Sequence changes in a minibinder against a DUF4031 protein

The target is a DUF4031 domain-containing protein from Micrococcales.

Target sequence: MTVYVDNFMVRADVPHGGRVVRGRWCHMTADTRAELDAMADRIGLRRQWIQHPGTWKEHYDVTLTKRAAAVRAGAVEIDLSQAVELYRRKRAGVDGAPPSADAPAETIF

Its site combines a helical face of nonpolar and basic side chains with neighboring strands and loops. The binder has 73 residues and three helices.

Starting binder sequence: ESLREIFDRAKAYMLAYDATDSARAAREFARLLERIQRRAQADPGNESAQRAHAFFVGFIYGGPRPDEEKIFQ

Computed backbone of the complex, before any changes:
Amino acid sequence: MTVYVDNFMVRADVPHGGRVVRGRWCHMTADTRAELDAMADRIGLRRQWIQHPGTWKEHYDVTLTKRAAAVRAGAVEIDLSQAVELYRRKRAGVDGAPPSADAPAETIF
Amino acid sequence: ESLREIFDRAKAYMLAYDATDSARAAREFARLLERIQRRAQADPGNESAQRAHAFFVGFIYGGPRPDEEKIFQ
């Protein structure tokens, strides 16, 4: 089970529940929707805030505070390079394509 | 290297990655996007950097993004 949080840190004013929530925003995704929703529940996000549900792009937007809570609960921090590769794998998995060839651990095999 | 040059190279790799699913193109795209992100973070008033960053983030996450023709206006 793996949940990921990125480091894009886009400053934005995001409406939540009739109020504007200001902050730096990152993206949270997971290997599966069930893992993603479970983490959202755990850190106090509402499931209706999910973006692109049912697609390979599905994710939650998280403030730095919620990002930190996710990391404390076991989410893996990823940088831009890792995020691009993760979504490449997810898109390819919809079409049945093989896993990424560019593993950080040099998994030649 | 100018922001426009970085943008053009990032777009070329983005398009190559989108067309071929190439891991190398994805890596090069990500490296150039990190450079754009650093420019946008260093100068929040640089509207071209903000729009260029938002353009590529929108590609990654399927969110709204500026029209390409307007990034450097």

All structures and outcomes here are computer predictions, not measurements. Each trial changes the reference, meaning the best binder so far, and is compared with it.

Q: Trial 1 is A30L. Binder Ala30, in helix 2, rests against target Ser81 and Val84. What does leucine do there?

A: Predicted affinity decreases, and the starting design remains the reference. The variant cannot be placed reliably on the target, so its contacts are unknown. Leucine may be too large for a spot where two helices approach closely.

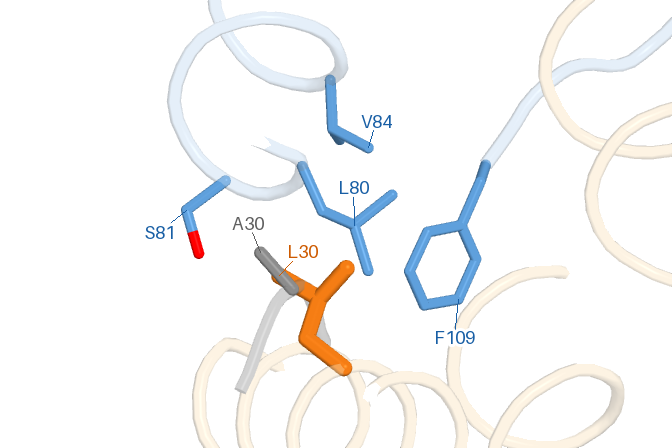
A30L is shown with target Leu80, Ser81 and Val84, with the old side chain gray, the new one orange and target residues blue. The close-ups each come from a single predicted structure, whose polar contacts are dashed; the description keeps to bonds found in a majority of the models.

Q: Trial 2 is D21N. Binder Asp21, in the loop after helix 1, lies against target Arg88 and hydrogen-bonds to it through its own backbone. How does the neutral amide compare?

A: Predicted affinity increases greatly, and D21N is carried forward. Asn21 hydrogen-bonds to the backbone of target Arg88 and touches Arg88 and Arg91. Binder Tyr17 and Phe59 gain backbone hydrogen bonds to target Arg91 and Lys57, respectively, and binder His53 meets target Phe8, although binder Asp18 loses its salt bridge to Arg91. Unlike aspartate, an asparagine side chain can donate a hydrogen bond, which may anchor this loop.

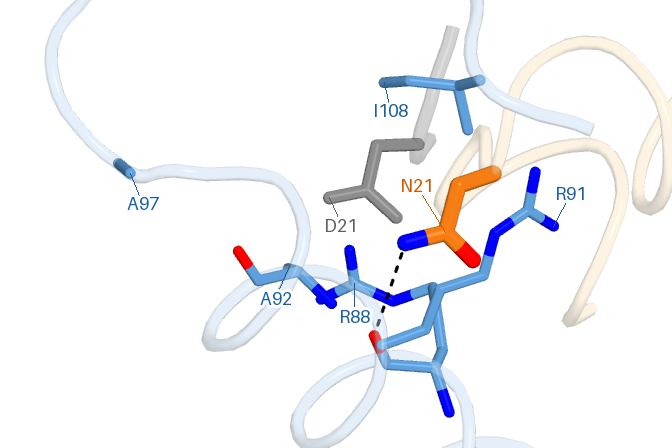
D21N is shown with target Arg88, Arg91 and Ala92.

Q: Trial 3 is I60R/G62P. Binder Ile60, in helix 3, touches target Val84, while the backbone of binder Gly62, in the following loop, hydrogen-bonds to target His52. What follows?

A: The pair is computed to be strongly unfavorable and is dropped. No dependable bound arrangement emerges. Arginine puts charge by a nonpolar surface, and proline restricts the backbone and removes its amide hydrogen, so either could be responsible.

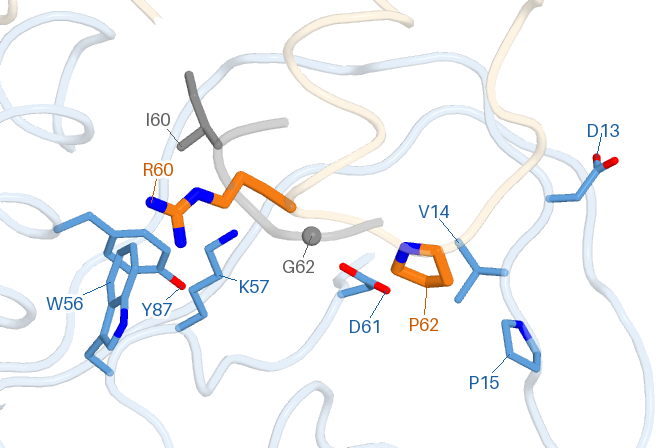
I60R/G62P is laid onto the earlier design's pose, with target Trp56, Lys57 and Tyr87.

Q: Trial 4 is I60Y. What happens when an aromatic ring replaces the binder isoleucine beside target Val84?

A: This is expected to be a much weaker binder, so Ile60 stays. Tyr60 contacts target Val84 and Tyr87 and hydrogen-bonds to the backbones of Ala83 and Val84. Binder His53 trades its packing against target Phe8 for a hydrogen bond, and binder Phe59 loses its bond to target Lys57. The bulky ring may disturb how helix 3 sits.

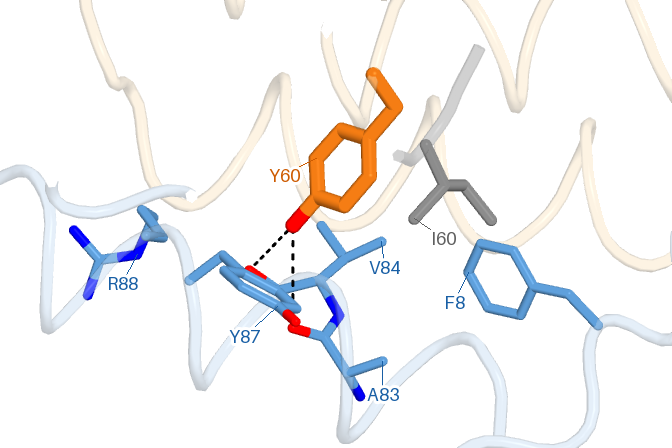
I60Y is shown with target Ala83, Val84 and Tyr87.

Q: Trial 5 is Y61D. Binder Tyr61, in helix 3, sits among target Phe8, His27, His59 and Tyr87, hydrogen-bonding to Asp6 and, through its backbone, to His52. How does aspartate fare?

A: Predicted affinity decreases sharply, and the reference stands. The binder shifts, and its Asp61 bonds to target His27 and His52 but loses the other ring contacts. It also lies near the target's own Asp61, so repulsion probably adds to the lost packing.

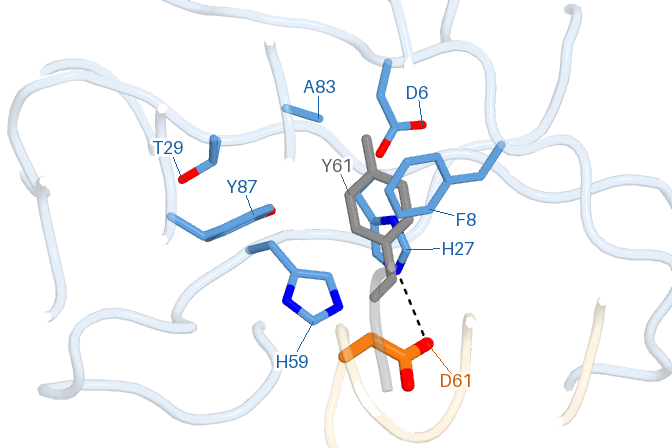
Y61D is shown with target Asp6, Phe8, His27 and Tyr87.

Q: Trial 6 is Y61R. What does a positive charge do in place of the same tyrosine, beside target Asp6 and the rings?

A: It too is computed to be strongly unfavorable and is set aside. Arg61 forms a salt bridge with target Asp6 and hydrogen bonds to His27 and Tyr87, but misses Phe8. Binder Asn21 and Phe59 also lose contacts. This pocket seems to tolerate either charge poorly.

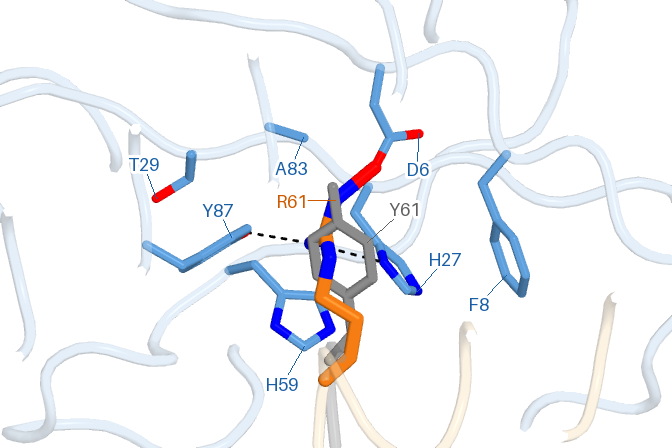
Y61R is shown with target Asp6, His27, His59 and Tyr87.

Q: Trial 7 is Y17W/A19F, in helix 1. Binder Tyr17 leans on target Arg88 and bonds through its backbone to Arg91, while binder Ala19 shares a backbone hydrogen bond with target Phe109. What do larger side chains bring?

A: A much weaker binder is expected, and neither change is kept. Trp17 retains the backbone bond but touches target Val84 instead of Arg88. Phe19 loses the Phe109 bond and only grazes Arg91, and binder Gln50 leaves target Arg11. Extra bulk at either position could be the cause.

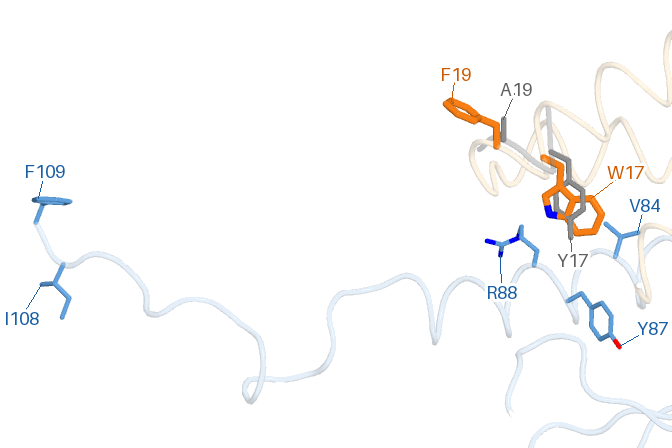
Y17W/A19F is shown with target Val84, Arg88 and Phe109.

Q: Trial 8 is F59V. Binder Phe59, in helix 3, hydrogen-bonds to target Lys57 through its backbone. Does its side chain matter?

A: Predicted affinity decreases, so Phe59 remains. Val59 hardly reaches target Lys57. Binder Leu15 gains contact with target Phe109, but binder Asn21 and Gln50 lose packing against target Arg88 and Arg11. The ring may help position the backbone.

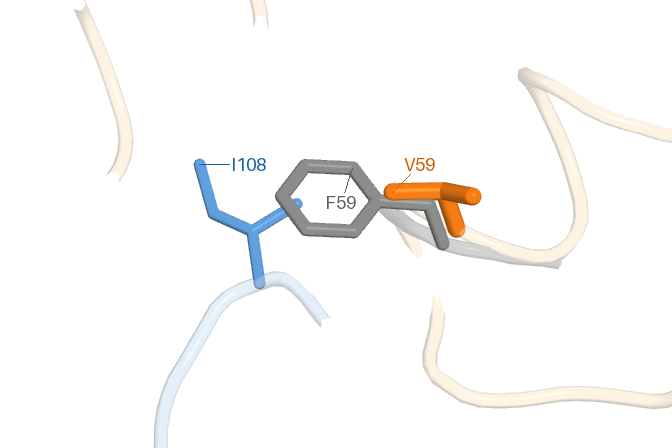
F59V is shown with target Ile108.

Q: Trial 9 is Q50M/Y61T, in helix 3. Binder Gln50 touches target Arg11, and binder Tyr61 occupies the ring-lined pocket by target Asp6. How does the pair fare?

A: It is computed to be favorable and enters the reference. The binder shifts, with Met50 still against target Arg11. Thr61 keeps the contacts with target Phe8, His27 and His52 while giving up Asp6, His59 and Tyr87. A compact, neutral residue may let the helix settle differently, but neither change can be credited alone.

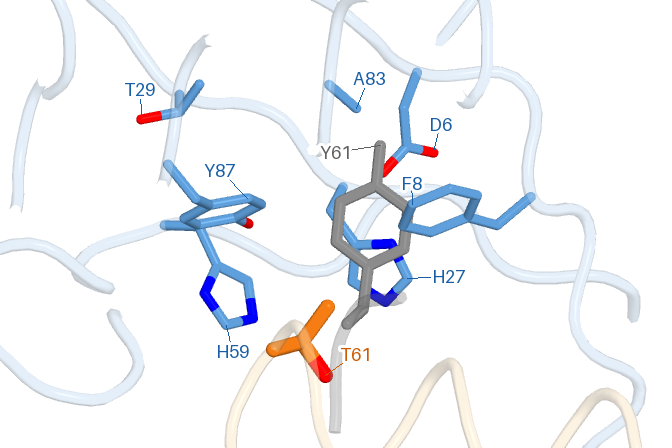
Y61T is shown with target Phe8, His27, His59 and Tyr87.

Q: Trial 10 is R24E. Binder Arg24, in helix 2, just brushes target Asp102. What does reversing its charge do?

A: Predicted affinity is essentially unchanged, and Arg24 is retained. Glu24 has no consistent target partner, though binder Ala26 now meets target Arg88. Position 24 is probably too peripheral for its charge to matter much.

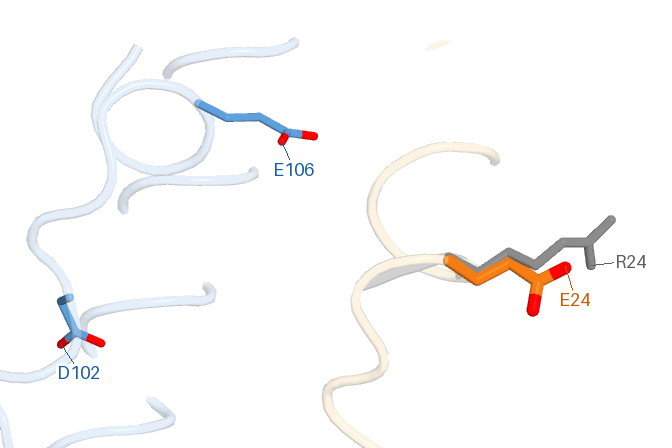
R24E is shown with target Asp102 and Glu106.

Q: Trial 11 is D18A/H53I. Binder Asp18, in helix 1, bonds through its backbone to target Arg91, and binder His53, in helix 3, touches target Val10. What is the result?

A: Predicted affinity decreases greatly, and both changes are dropped. Ala18 keeps the backbone bond, but Ile53 scarcely reaches Val10. The binder shifts, its Ile60 and Thr61 leaving target Phe8 and its Phe59 losing the bond to target Lys57. This suggests a loosened helix 3, though removing a negative charge near target Arg91 could also contribute.

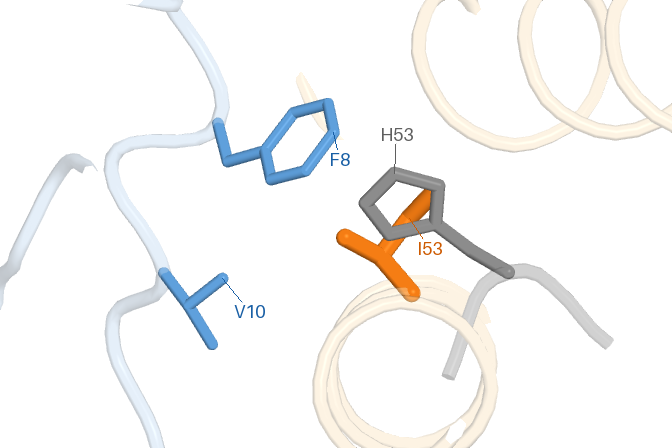
H53I is shown with target Phe8 and Val10.

Q: Trial 12 is Q37E. Binder Gln37, in helix 2, hydrogen-bonds to target Asn7 and lies against Leu80. How does a similarly shaped acid compare?

A: The change is computed to be unfavorable, so Gln37 stays. Glu37 still touches target Leu80 but loses the Asn7 bond, and binder Thr61 parts from target Phe8. The amide's ability to donate a hydrogen bond probably matters.

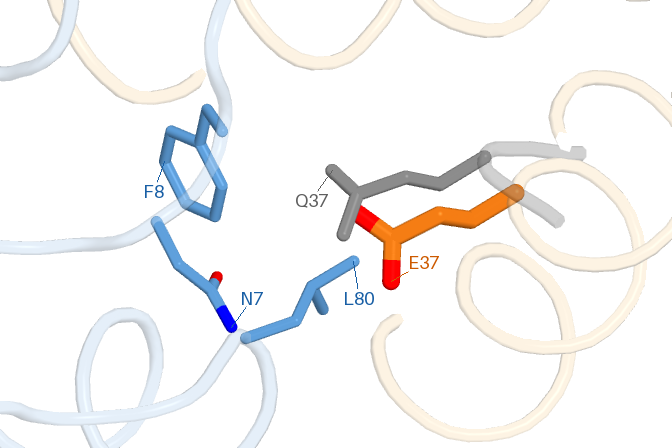
Q37E is shown with target Asn7, Phe8 and Leu80.

Q: Trial 13 is L33A. Binder Leu33, in helix 2, makes a nonpolar contact with target Leu80. What does shortening it do?

A: A stronger binder is expected, and L33A is carried forward. Ala33 still reaches Leu80, while binder Tyr17 and Phe29 gain contact with target Val84, and binder Ala26 with target Arg88. Less bulk probably lets the helices fit more closely.

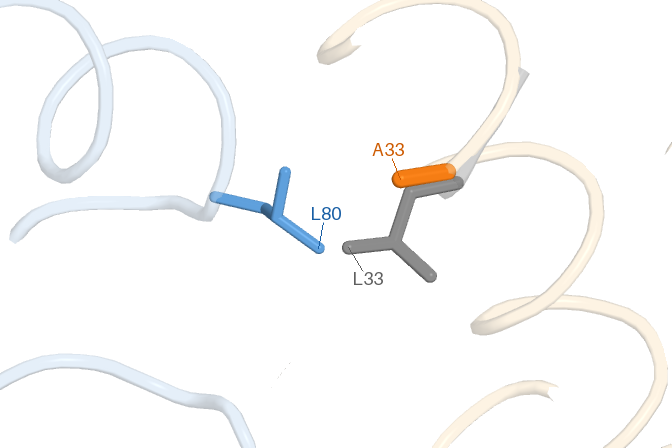
L33A is shown with target Leu80.

Q: Trial 14 is I60Y again. Binder Ile60 now nestles among target Phe8, Leu80, Val84 and Tyr87. How does tyrosine fare in this setting?

A: Predicted affinity decreases, and the reference holds. Tyr60 keeps those contacts except Phe8. Binder Thr61 gains target Tyr87 but loses Phe8 and the His52 bond, and binder Val57 leaves target Val10. Again, the ring appears to displace its neighbors.

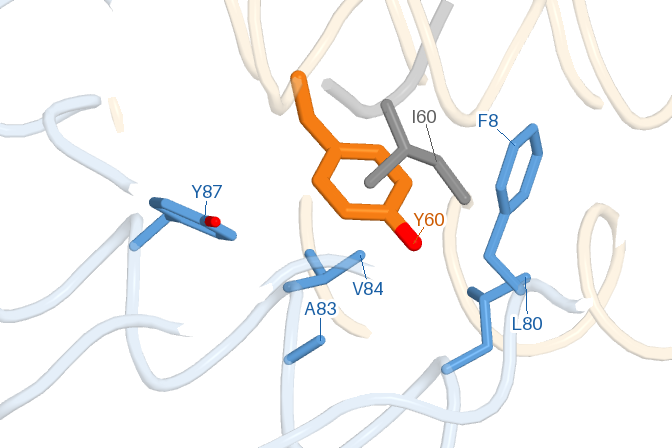
I60Y is shown with target Phe8, Leu80, Val84 and Tyr87.

Q: Trial 15 is Q37R/T61S. Binder Gln37 bonds to the side chain and backbone of target Asn7 and touches Leu80. Binder Thr61 touches target Phe8 and His27 and bonds to His52. What happens?

A: The variant is expected to be a weaker binder and is not kept. Arg37 touches target Asn7 and Leu80 without hydrogen bonds, and Ser61 retains only its backbone bond to His52. Binder Glu34 loses its contacts with target Leu80 and Ser81. Lost hydrogen bonds, the missing threonine methyl group, or both may explain this.

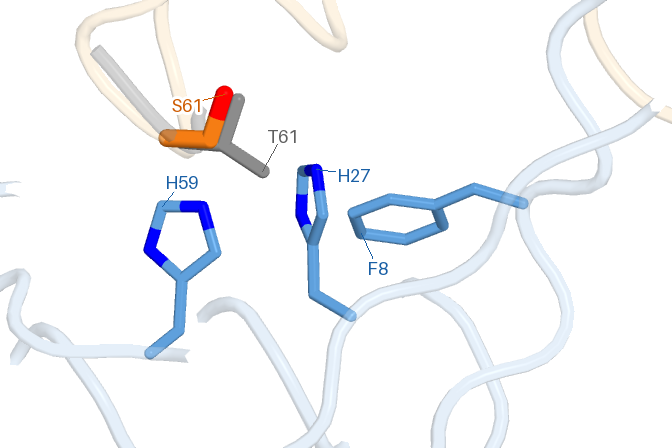
T61S is shown with target Phe8, His27 and His59.

Q: Trial 16 is Y17F. Binder Tyr17 lies against target Val84 and Arg88, with a backbone bond to Arg91. What does removing its hydroxyl do?

A: The change is computed to be about neutral, so Tyr17 stays. Phe17 makes the same contacts, although binder Ala26 leaves target Arg88. The hydroxyl appears dispensable.

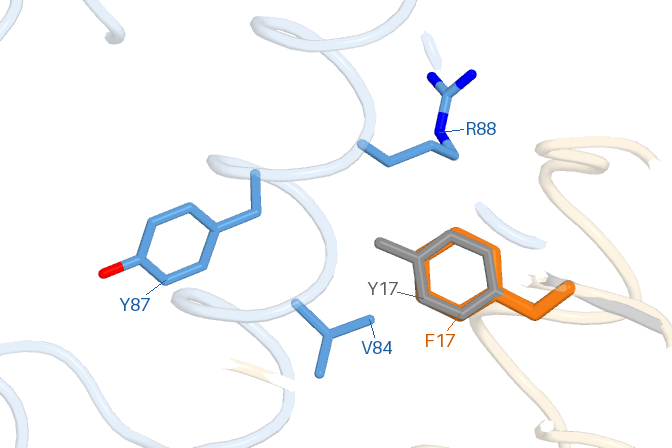
Y17F is shown with target Val84, Tyr87 and Arg88.

The best design is that of trial 13, carrying D21N/L33A/Q50M/Y61T. Its interface is modelled with confidence, and its predicted affinity is far above that of the start.

Final binder sequence: ESLREIFDRAKAYMLAYDATNSARAAREFARLAERIQRRAQADPGNESAMRAHAFFVGFITGGPRPDEEKIFQ

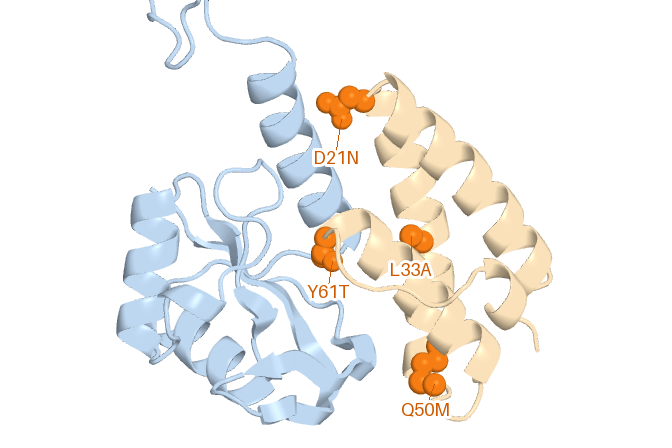
The final complex is shown with the target pale blue, the binder pale orange and side chains that differ from the start as orange spheres.

Against the target helix bearing Leu80, Ser81 and Val84, the predictions favor small side chains, with alanine at binder positions 30 and 33. They favor amides over acids at binder positions 21 and 37, which hydrogen-bond to the target's Arg88 backbone and Asn7. Binder Glu34 bonds to target Ser81, and either tyrosine or phenylalanine at binder position 17 covers target Val84 and Arg88.

Around target Phe8 and His27, the favored binder has branched, uncharged Ile60 and Thr61, supported by His53 and Val57, and it retains Phe59 and Gly62. Its Thr61 and Met50 are supported only as a pair. The predictions argue against extra bulk at binder positions 30, 33 and 60 and against either charge at 61, even when the replacement offers new hydrogen bonds or a salt bridge.